The binder covers a surface of a bacterial ParE-like toxin domain-containing protein that spans several strands, adjoining loops and helical stretches near both ends of the chain. It is a nanobody, with binding loops CDR1, CDR2 and CDR3. All structures here are predicted, and the binding outcomes are computed from them rather than measured.

Target sequence: MKSSVTKTFRKRLSELPKSIQEQAVKAYALWKKDPYHPSLQFKRVSQRQPIYSARVTISYRVLGLLESNHIYWYWIGTHDEYDELLKRM

Starting nanobody: QVQLVESGGGLAQAGGSLRLSCAASGRTDDIDVMAWFRQPPGKEREFVAAGQTDTDSTYYADSVKGRFTISRDNAKNTVYLQMNSLKPEDTAVYYCAALSIDPAAPLSPRRYWGQGTQVTVSS

Predicted structure:
């Protein structure tokens, strides 16, 4: 499964603390090697669109859109922001 | 709102070349990915190529790798598909597509489509 990060993702990432930026790089490297590694909690979170989530840290999550066997990671945020988004679905 | 207008389709001979253009207008600042899809006669729409709007990252279907090149002109908000070494099986309606992410609505990514341009490759 191929993946990349979008312009929107890079902008959001650059606004986070540097320690979180470093952990996102590590999580992305792990996902490329083993996307189903238990620490990533990689899973589909929407039935209407092929949106997936993964864990960067206990406090941070990412969202990706699967299209044509390619995941576009387009969002990163706190676990509280993520939970709020999912509750509104 | 994003509007996409394709142009450059037409008739080509096998082995020939065509260049498609897709001009984007409207709220283009949120476009993350521009892509080309095609629908061959009697078949489902299929992926051809995609490119990110802020990097050189590009992706191709295996059937077109080495023959087709996606590129962009950011000043004109236009993406191109250079199609070389055309084959009759490349005959299709070609669609431009855009993936747009509104930062305020991350669980509603938007996909926009053009109306399509016909490409016909004769043997």
């Amino acid at each position: 499964m191929k993946s990349s990060v979008t312009k929107t993702f890079r902008k959001r990432l650059s606004e986070l603390p540097k320690s979180i930026q470093e952990q996102a790089v590590k999580a992305y490297a792990l996902w490329k090697k083993d996307p189903y590694h238990p620490s990533l909690q990689f899973k589909r979170v929407s039935q209407r669109q092929p949106i997936y989530s993964a864990r960067v840290t206990i406090s941070y999550r990412v969202l990706g859109l699967l299209e044509s066997n390619h995941i576009y990671w387009y969002w990163i945020g706190t676990h509280d922001e993520y939970d709020e988004l999912l509750k509104r679905m | 709102q994003v509007q996409l207008v394709e142009s450059g389709g037409g008739l080509a001979q096998a082995g020939g070349s065509l260049r498609l253009s897709c001009a984007a207008s409207g709220r283009t600042d949120d476009i993350d990915v521009m892509a080309w899809f095609r629908q061959p006669p009697g078949k489902e729409r299929e992926f051809v190529a995609a490119g990110q709007t802020d990097t050189d990252s590009t992706y191709y279907a295996d059937s077109v790798k080495g023959r087709f090149t996606i590129s962009r002109d950011n000043a004109k908000n236009t993406v191109y598909l250079q199609m070389n070494s055309l084959k009759p099986e490349d005959t299709a309606v070609y669609y431009c597509a855009a993936l747009s992410i509104d930062p305020a609505a991350p669980l509603s990514p938007r996909r926009y489509w053009g109306q399509g341009t016909q490409v016909t490759v004769s043997s």

Numbering runs sequentially along each chain, without an antibody scheme. Mutations are in the nanobody, and the residues they contact are the target's. Each design is made from and compared with the reference, the best design so far.

## Design 1

Problem: In CDR2, Asp54 lies against target Lys7 and forms a salt bridge with Arg10, while Tyr59 hydrogen-bonds to Ser4 and contacts His70. What does p.Asp54Phe + p.Tyr59Arg do?

Solution: Predicted binding is essentially unchanged, so the starting nanobody remains the reference. Phe54 rests on Lys7 and Arg10 without a salt bridge, while Arg59 pairs with Glu67 and hydrogen-bonds to Tyr72. Gains and losses may cancel.

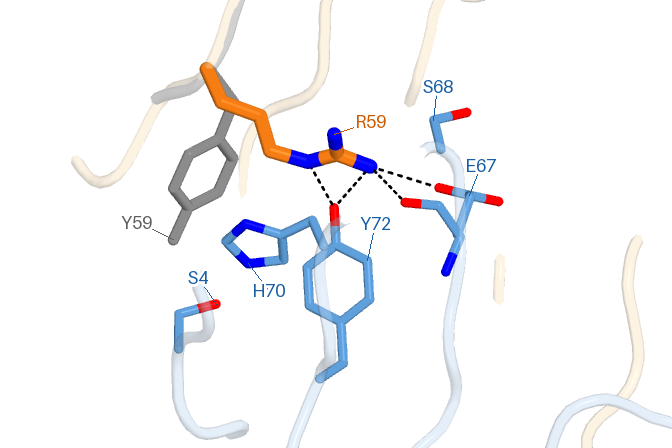
Position 59 in p.Tyr59Arg near target Ser4, Glu67, His70 and Tyr72, with the old side chain gray, the new one orange and target residues blue. Dashes in these pictures mark polar contacts in a single prediction; a bond that most other predictions lack is treated as absent in the text.

## Design 2

Problem: Leu107 in CDR3 nestles against target Ile51, Leu85, Leu86 and Met89. How does p.Leu107Tyr fare?

Solution: It comes out ahead in the prediction and becomes the reference. Tyr107 keeps Leu85 and Met89 and hydrogen-bonds to Arg88, while nanobody Ile101 gains contact with Thr8, and Pro109 with Tyr74. A polar tip probably suits this helix edge.

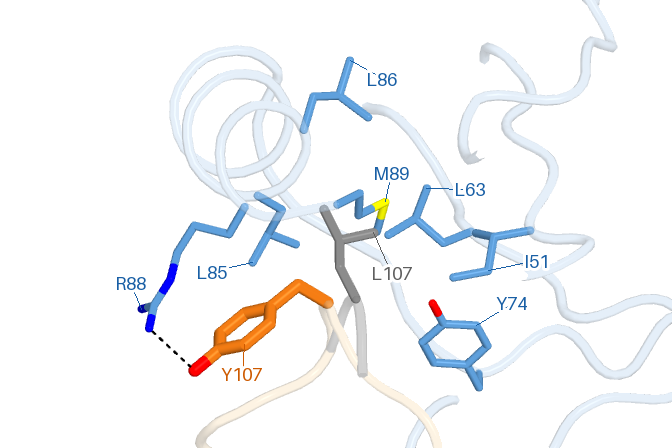
The mutation p.Leu107Tyr beside target Leu85, Arg88 and Met89.

## Design 3

Problem: In CDR3, Leu99 touches target Leu65 and Tyr72, and Tyr107 hydrogen-bonds to Arg88. What follows from p.Leu99Val + p.Tyr107Phe?

Solution: Predicted binding is sharply reduced. Val99 only grazes Leu65, and Phe107, lacking a hydroxyl, leaves Arg88 for Ile51, Leu63 and Leu86. Either change could be responsible.

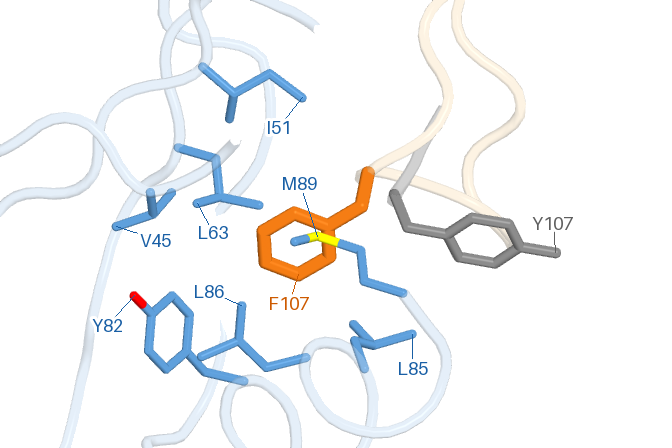
The mutation p.Tyr107Phe among target Ile51, Leu63, Leu85, Leu86 and Met89.

## Design 4

Problem: Gln52 in CDR2 hydrogen-bonds to target Ser4 and the Val5 backbone, and Tyr107 lies along Leu85, Arg88 and Met89. What about p.Gln52Asn + p.Tyr107Leu?

Solution: The pair comes out behind in the prediction. Asn52 preserves the bonds, whereas Leu107 abandons Arg88. Design 2 makes the leucine the likelier cause.

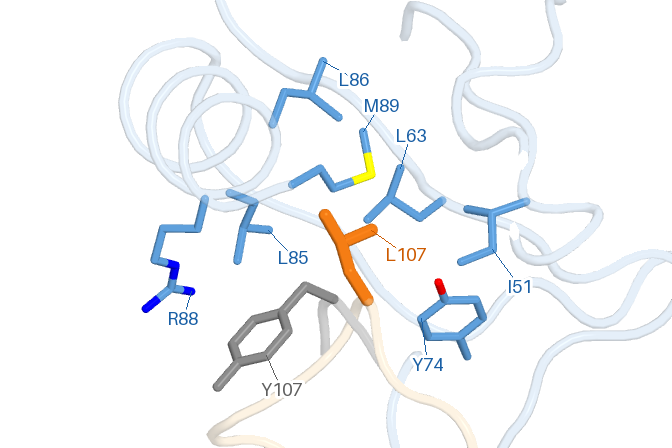
The mutation p.Tyr107Leu near target Ile51, Leu85, Arg88 and Met89.

## Design 5

Problem: Thr55 in CDR2 scarcely reaches target Arg10, and Tyr107 bonds to Arg88. How does p.Thr55Asp + p.Tyr107Gln compare?

Solution: It is expected to enhance affinity, and both mutations enter the reference. Asp55 forms a salt bridge with Arg10, and Gln107 still lies along Leu85, Arg88 and Met89, without the hydrogen bond. The new charge pair plausibly helps, though neither mutation is isolated.

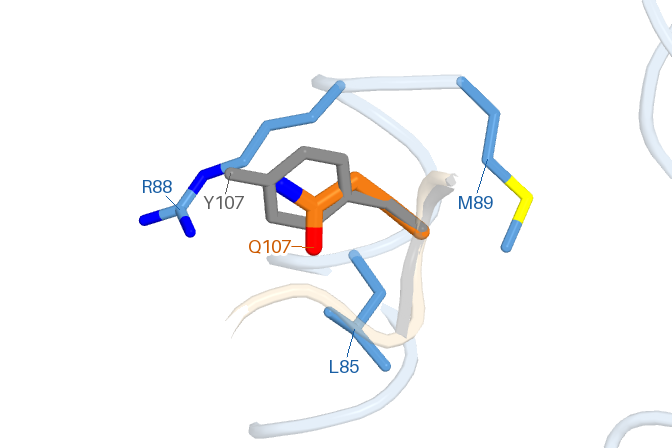
The mutation p.Tyr107Gln with target Leu85, Arg88 and Met89.

## Design 6

Problem: Asp32 in CDR1 contacts target Thr6 and hydrogen-bonds to Thr8, while Ser108 in CDR3 brushes Gln49. What does p.Asp32Lys + p.Ser108Asp do?

Solution: The change is computed to be unfavorable. Asp108 bonds to Gln49, but Lys32 hardly meets either threonine. The nanobody also loses its backbone bonds to Lys7 and the Asp54 bridge to Arg10. A long cation may fit poorly beside these basic residues.

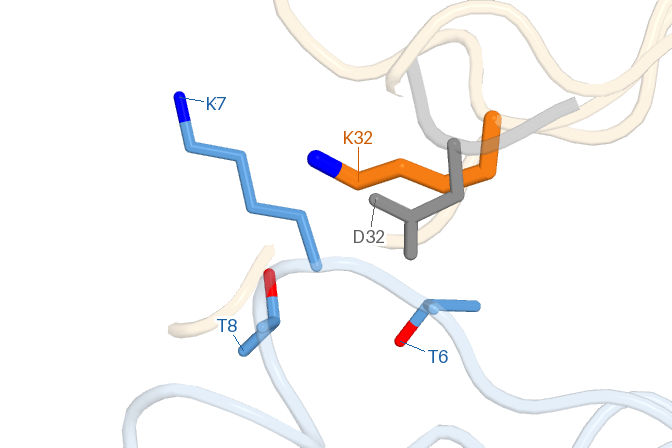
The mutation p.Asp32Lys beside target Thr6, Lys7 and Thr8.

## Design 7

Problem: Gln107 rests on target Leu85, Arg88 and Met89. What happens with p.Gln107Leu alone?

Solution: Predicted binding is reduced. Leu107 again turns toward Ile51 and Leu86, and nanobody Pro109 loses Tyr74. Purely hydrophobic residues here seem to seat CDR3 less well.

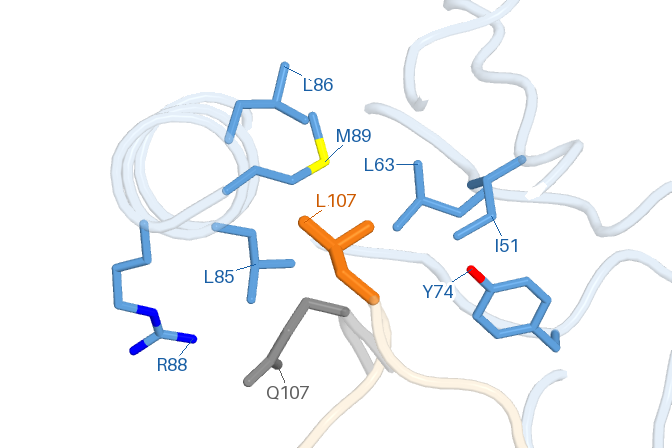
The mutation p.Gln107Leu near target Ile51, Leu85, Leu86 and Arg88.

## Design 8

Problem: Tyr59 hydrogen-bonds to target Ser4 and leans on His70. How does p.Tyr59Asn fare?

Solution: It falls behind in the prediction. Asn59 only skims Lys2, Glu67, Ser68 and His70, and is probably too short to span a gap that tyrosine and arginine both cross.

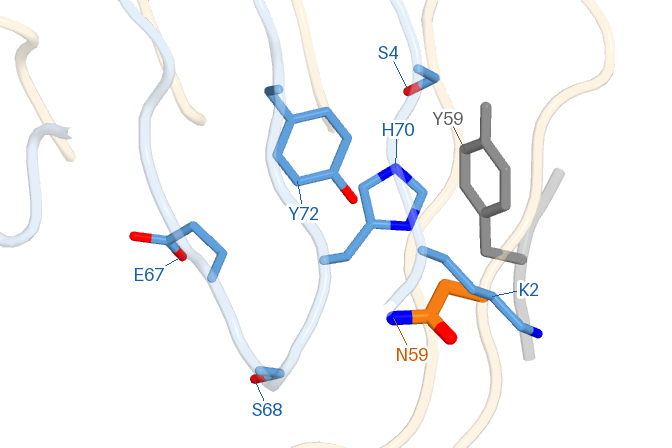
The mutation p.Tyr59Asn facing target Ser4, Glu67 and His70.

## Design 9

Problem: The backbone of Ile31 in CDR1 bonds to target Lys7, and Ile101 in CDR3 contacts Thr8 and Tyr74. What is the effect of p.Ile31Val + p.Ile101Asp?

Solution: A large drop in affinity is expected. Val31 loses the bond, and Asp101 hydrogen-bonds to Thr8 but gives up Tyr74. Replacing hydrophobic packing with a charge may be costly, although the effects are not separated.

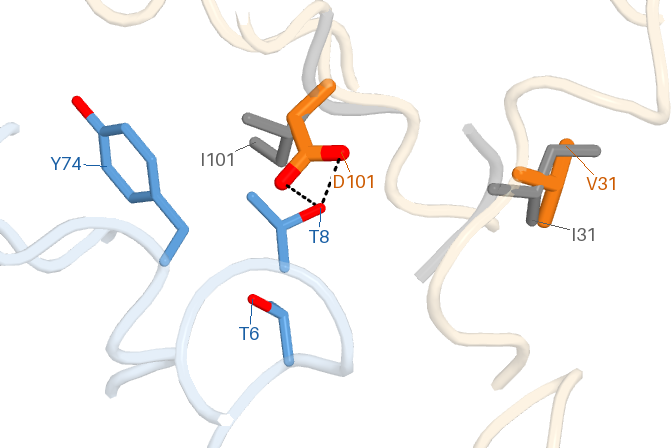
The mutations p.Ile31Val + p.Ile101Asp with target Thr6, Thr8 and Tyr74.

## Design 10

Problem: Asp29 in CDR1 makes a backbone hydrogen bond to target Lys7. What does p.Asp29Gly do?

Solution: Predicted binding stays about level, and the mutation is not kept. Gly29 makes the same bond, so the side chain appears dispensable.

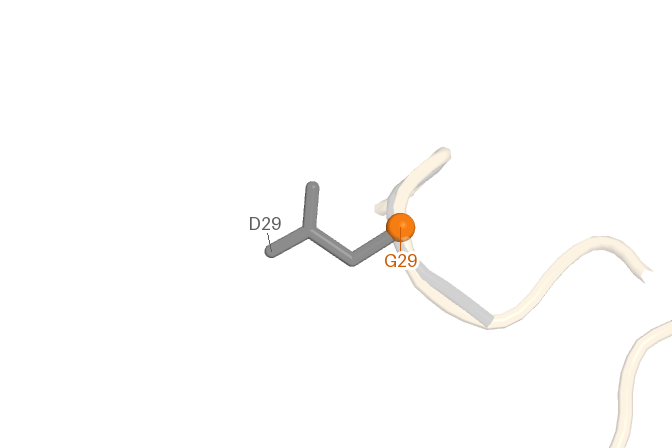
The mutation p.Asp29Gly, with no target residue near enough to draw.

## Design 11

Problem: Pro109 in CDR3 touches target Ile51 and Tyr74, and its backbone bonds to Gln49. How does p.Pro109Val compare?

Solution: It is expected to reduce affinity. Val109 keeps Gln49 and Tyr74 but trades Ile51 for Leu65. Proline's rigid ring may help shape the loop.

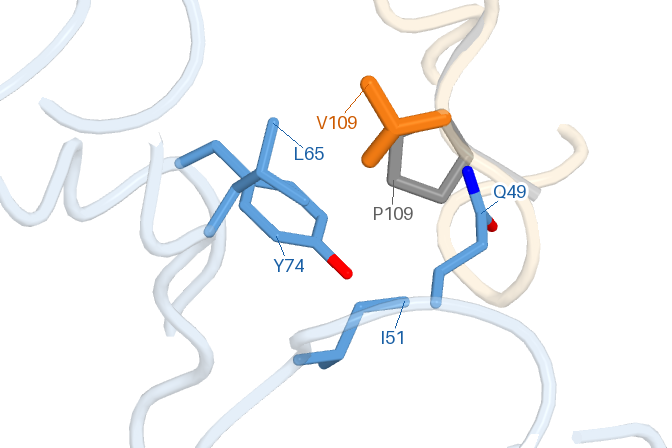
The mutation p.Pro109Val among target Gln49, Ile51, Leu65 and Tyr74.

## Design 12

Problem: Asp32 sits against target Thr6 and hydrogen-bonds to Thr8. What follows from p.Asp32Asn?

Solution: Predicted binding is improved, making this the reference. Asn32 bonds to both threonines and the Thr8 backbone. Its amide can donate as well as accept hydrogen bonds, which likely suits these hydroxyls.

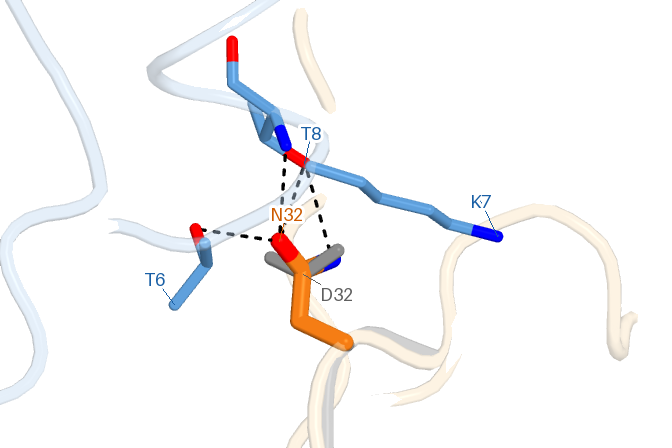
The mutation p.Asp32Asn beside target Thr6, Lys7 and Thr8.

## Design 13

Problem: Asp55 pairs with target Arg10, and Ile101 touches Thr8 and Tyr74. What about p.Asp55Glu + p.Ile101Leu?

Solution: The combination is computed to be unfavorable. Glu55 keeps the salt bridge, but Leu101 shifts from Thr8 toward Leu65 and Tyr72, and CDR1 loses bonds to Thr6 and Lys7. Isoleucine's shape may matter, though the longer acid could also contribute.

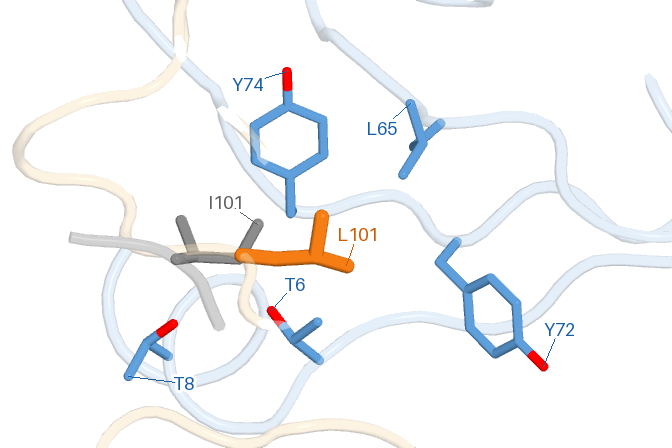
The mutation p.Ile101Leu near target Thr8, Leu65, Tyr72 and Tyr74.

## Design 14

Problem: Arg111 in CDR3 forms a salt bridge with target Glu67. How does p.Arg111Tyr fare?

Solution: The prediction shows little change, and the reference stands. Tyr111 lies against Leu65 and Glu67, perhaps making up for the lost charge pair.

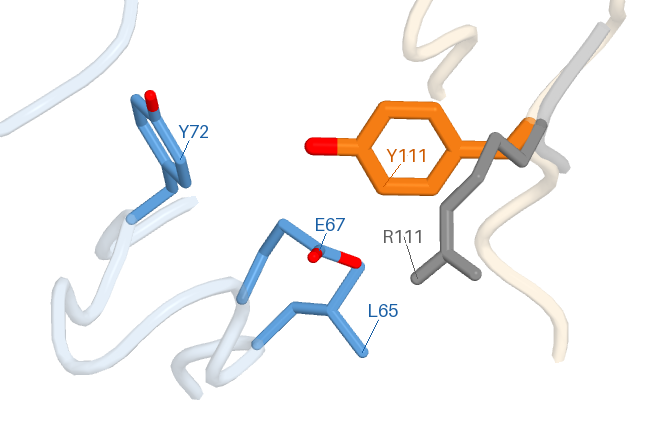
The mutation p.Arg111Tyr with target Leu65, Glu67 and Tyr72.

## Design 15

Problem: Leu99 rests on target Leu65 and Tyr72. What does p.Leu99Ala do?

Solution: It comes out far behind in the prediction. Ala99 loses Tyr72 and scarcely reaches Leu65, and several CDR1 hydrogen bonds disappear. As with valine, the shorter side chain probably leaves this patch unfilled.

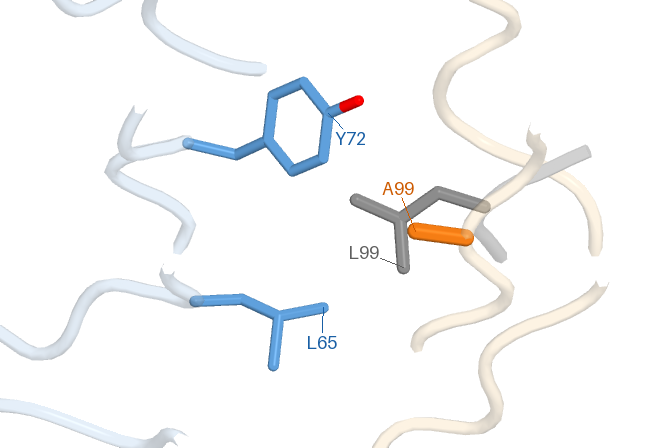
The mutation p.Leu99Ala opposite target Leu65 and Tyr72.

## Design 16

Problem: Leu99 again starts against target Leu65 and Tyr72. What happens with p.Leu99Phe?

Solution: Predicted binding is about the same, so leucine stays. Phe99 contacts Glu67 and Tyr72, suggesting that reaching Tyr72 matters more than exact shape.

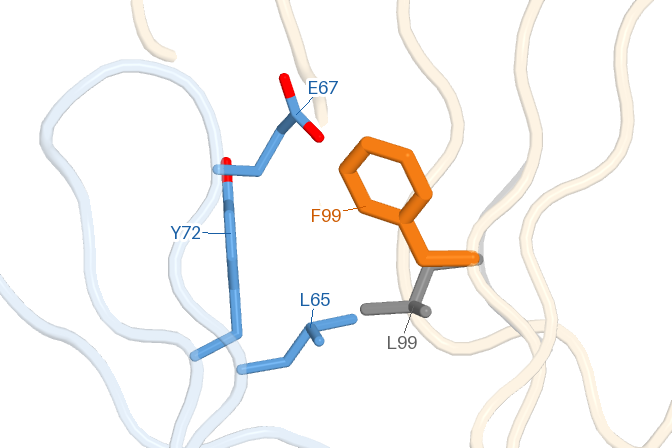
The mutation p.Leu99Phe with target Leu65, Glu67 and Tyr72.

## Design 17

Problem: Gln52 bonds to target Ser4 and the Val5 backbone, while Asp54 touches Lys7 and pairs with Arg10. How does p.Gln52Tyr + p.Asp54Leu compare?

Solution: It is computed to be strongly unfavorable. Tyr52 keeps Ser4 and meets Tyr72 but loses Val5, Leu54 loses Arg10, and nanobody Tyr59 no longer bonds to Ser4. Design 1 tolerated losing Asp54, so the bulky Tyr52 is a suspect, but neither mutation is isolated.

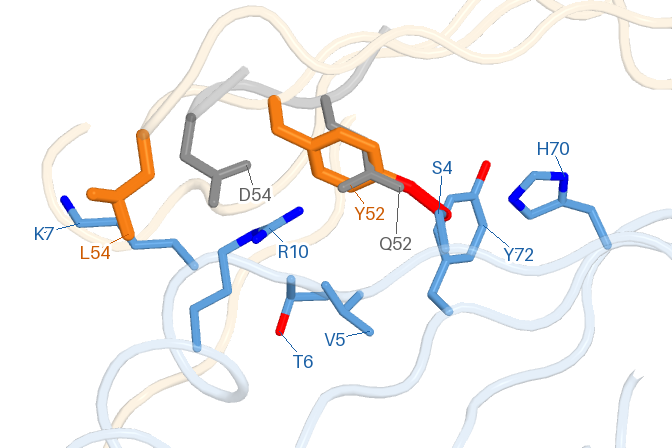
The mutations p.Gln52Tyr + p.Asp54Leu near target Ser4, Val5, Lys7 and Arg10.

## The resulting nanobody

Design 12 is the best overall. It carries p.Asp32Asn + p.Thr55Asp + p.Leu107Gln and comes out far ahead of the start in the prediction, with a confidently modelled interface.

Final sequence: QVQLVESGGGLAQAGGSLRLSCAASGRTDDINVMAWFRQPPGKEREFVAAGQTDDDSTYYADSVKGRFTISRDNAKNTVYLQMNSLKPEDTAVYYCAALSIDPAAPQSPRRYWGQGTQVTVSS

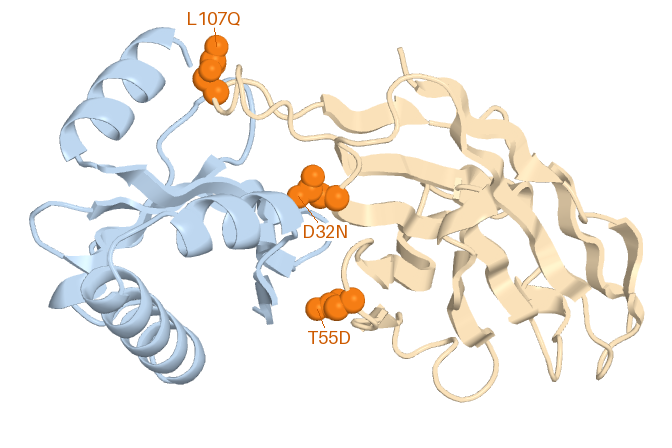
The final complex, with the target pale blue, the nanobody pale orange and side chains that differ from the start as orange spheres.

## What this target wants

Along the target's N-terminal stretch, the predictions favor polar partners: asparagine at nanobody position 32 for Thr6 and Thr8, an amide at 52 for Ser4 and Val5, and a long side chain at 59. The best design also sets aspartates at 54 and 55 against Arg10.

Over the target's strands, they favor leucine or phenylalanine at nanobody position 99 to reach Tyr72, isoleucine at 101 and proline at 109. Position 107 does best with glutamine or tyrosine lying along target Arg88. Nanobody positions 29 and 111 accept the substitutions tried.

The predictions argue against shortening 59 or 99, valine at 109, and a purely hydrophobic residue at 107. On the weaker evidence of paired mutations, they also disfavor lysine at 32, tyrosine at 52, and aspartate or leucine at 101.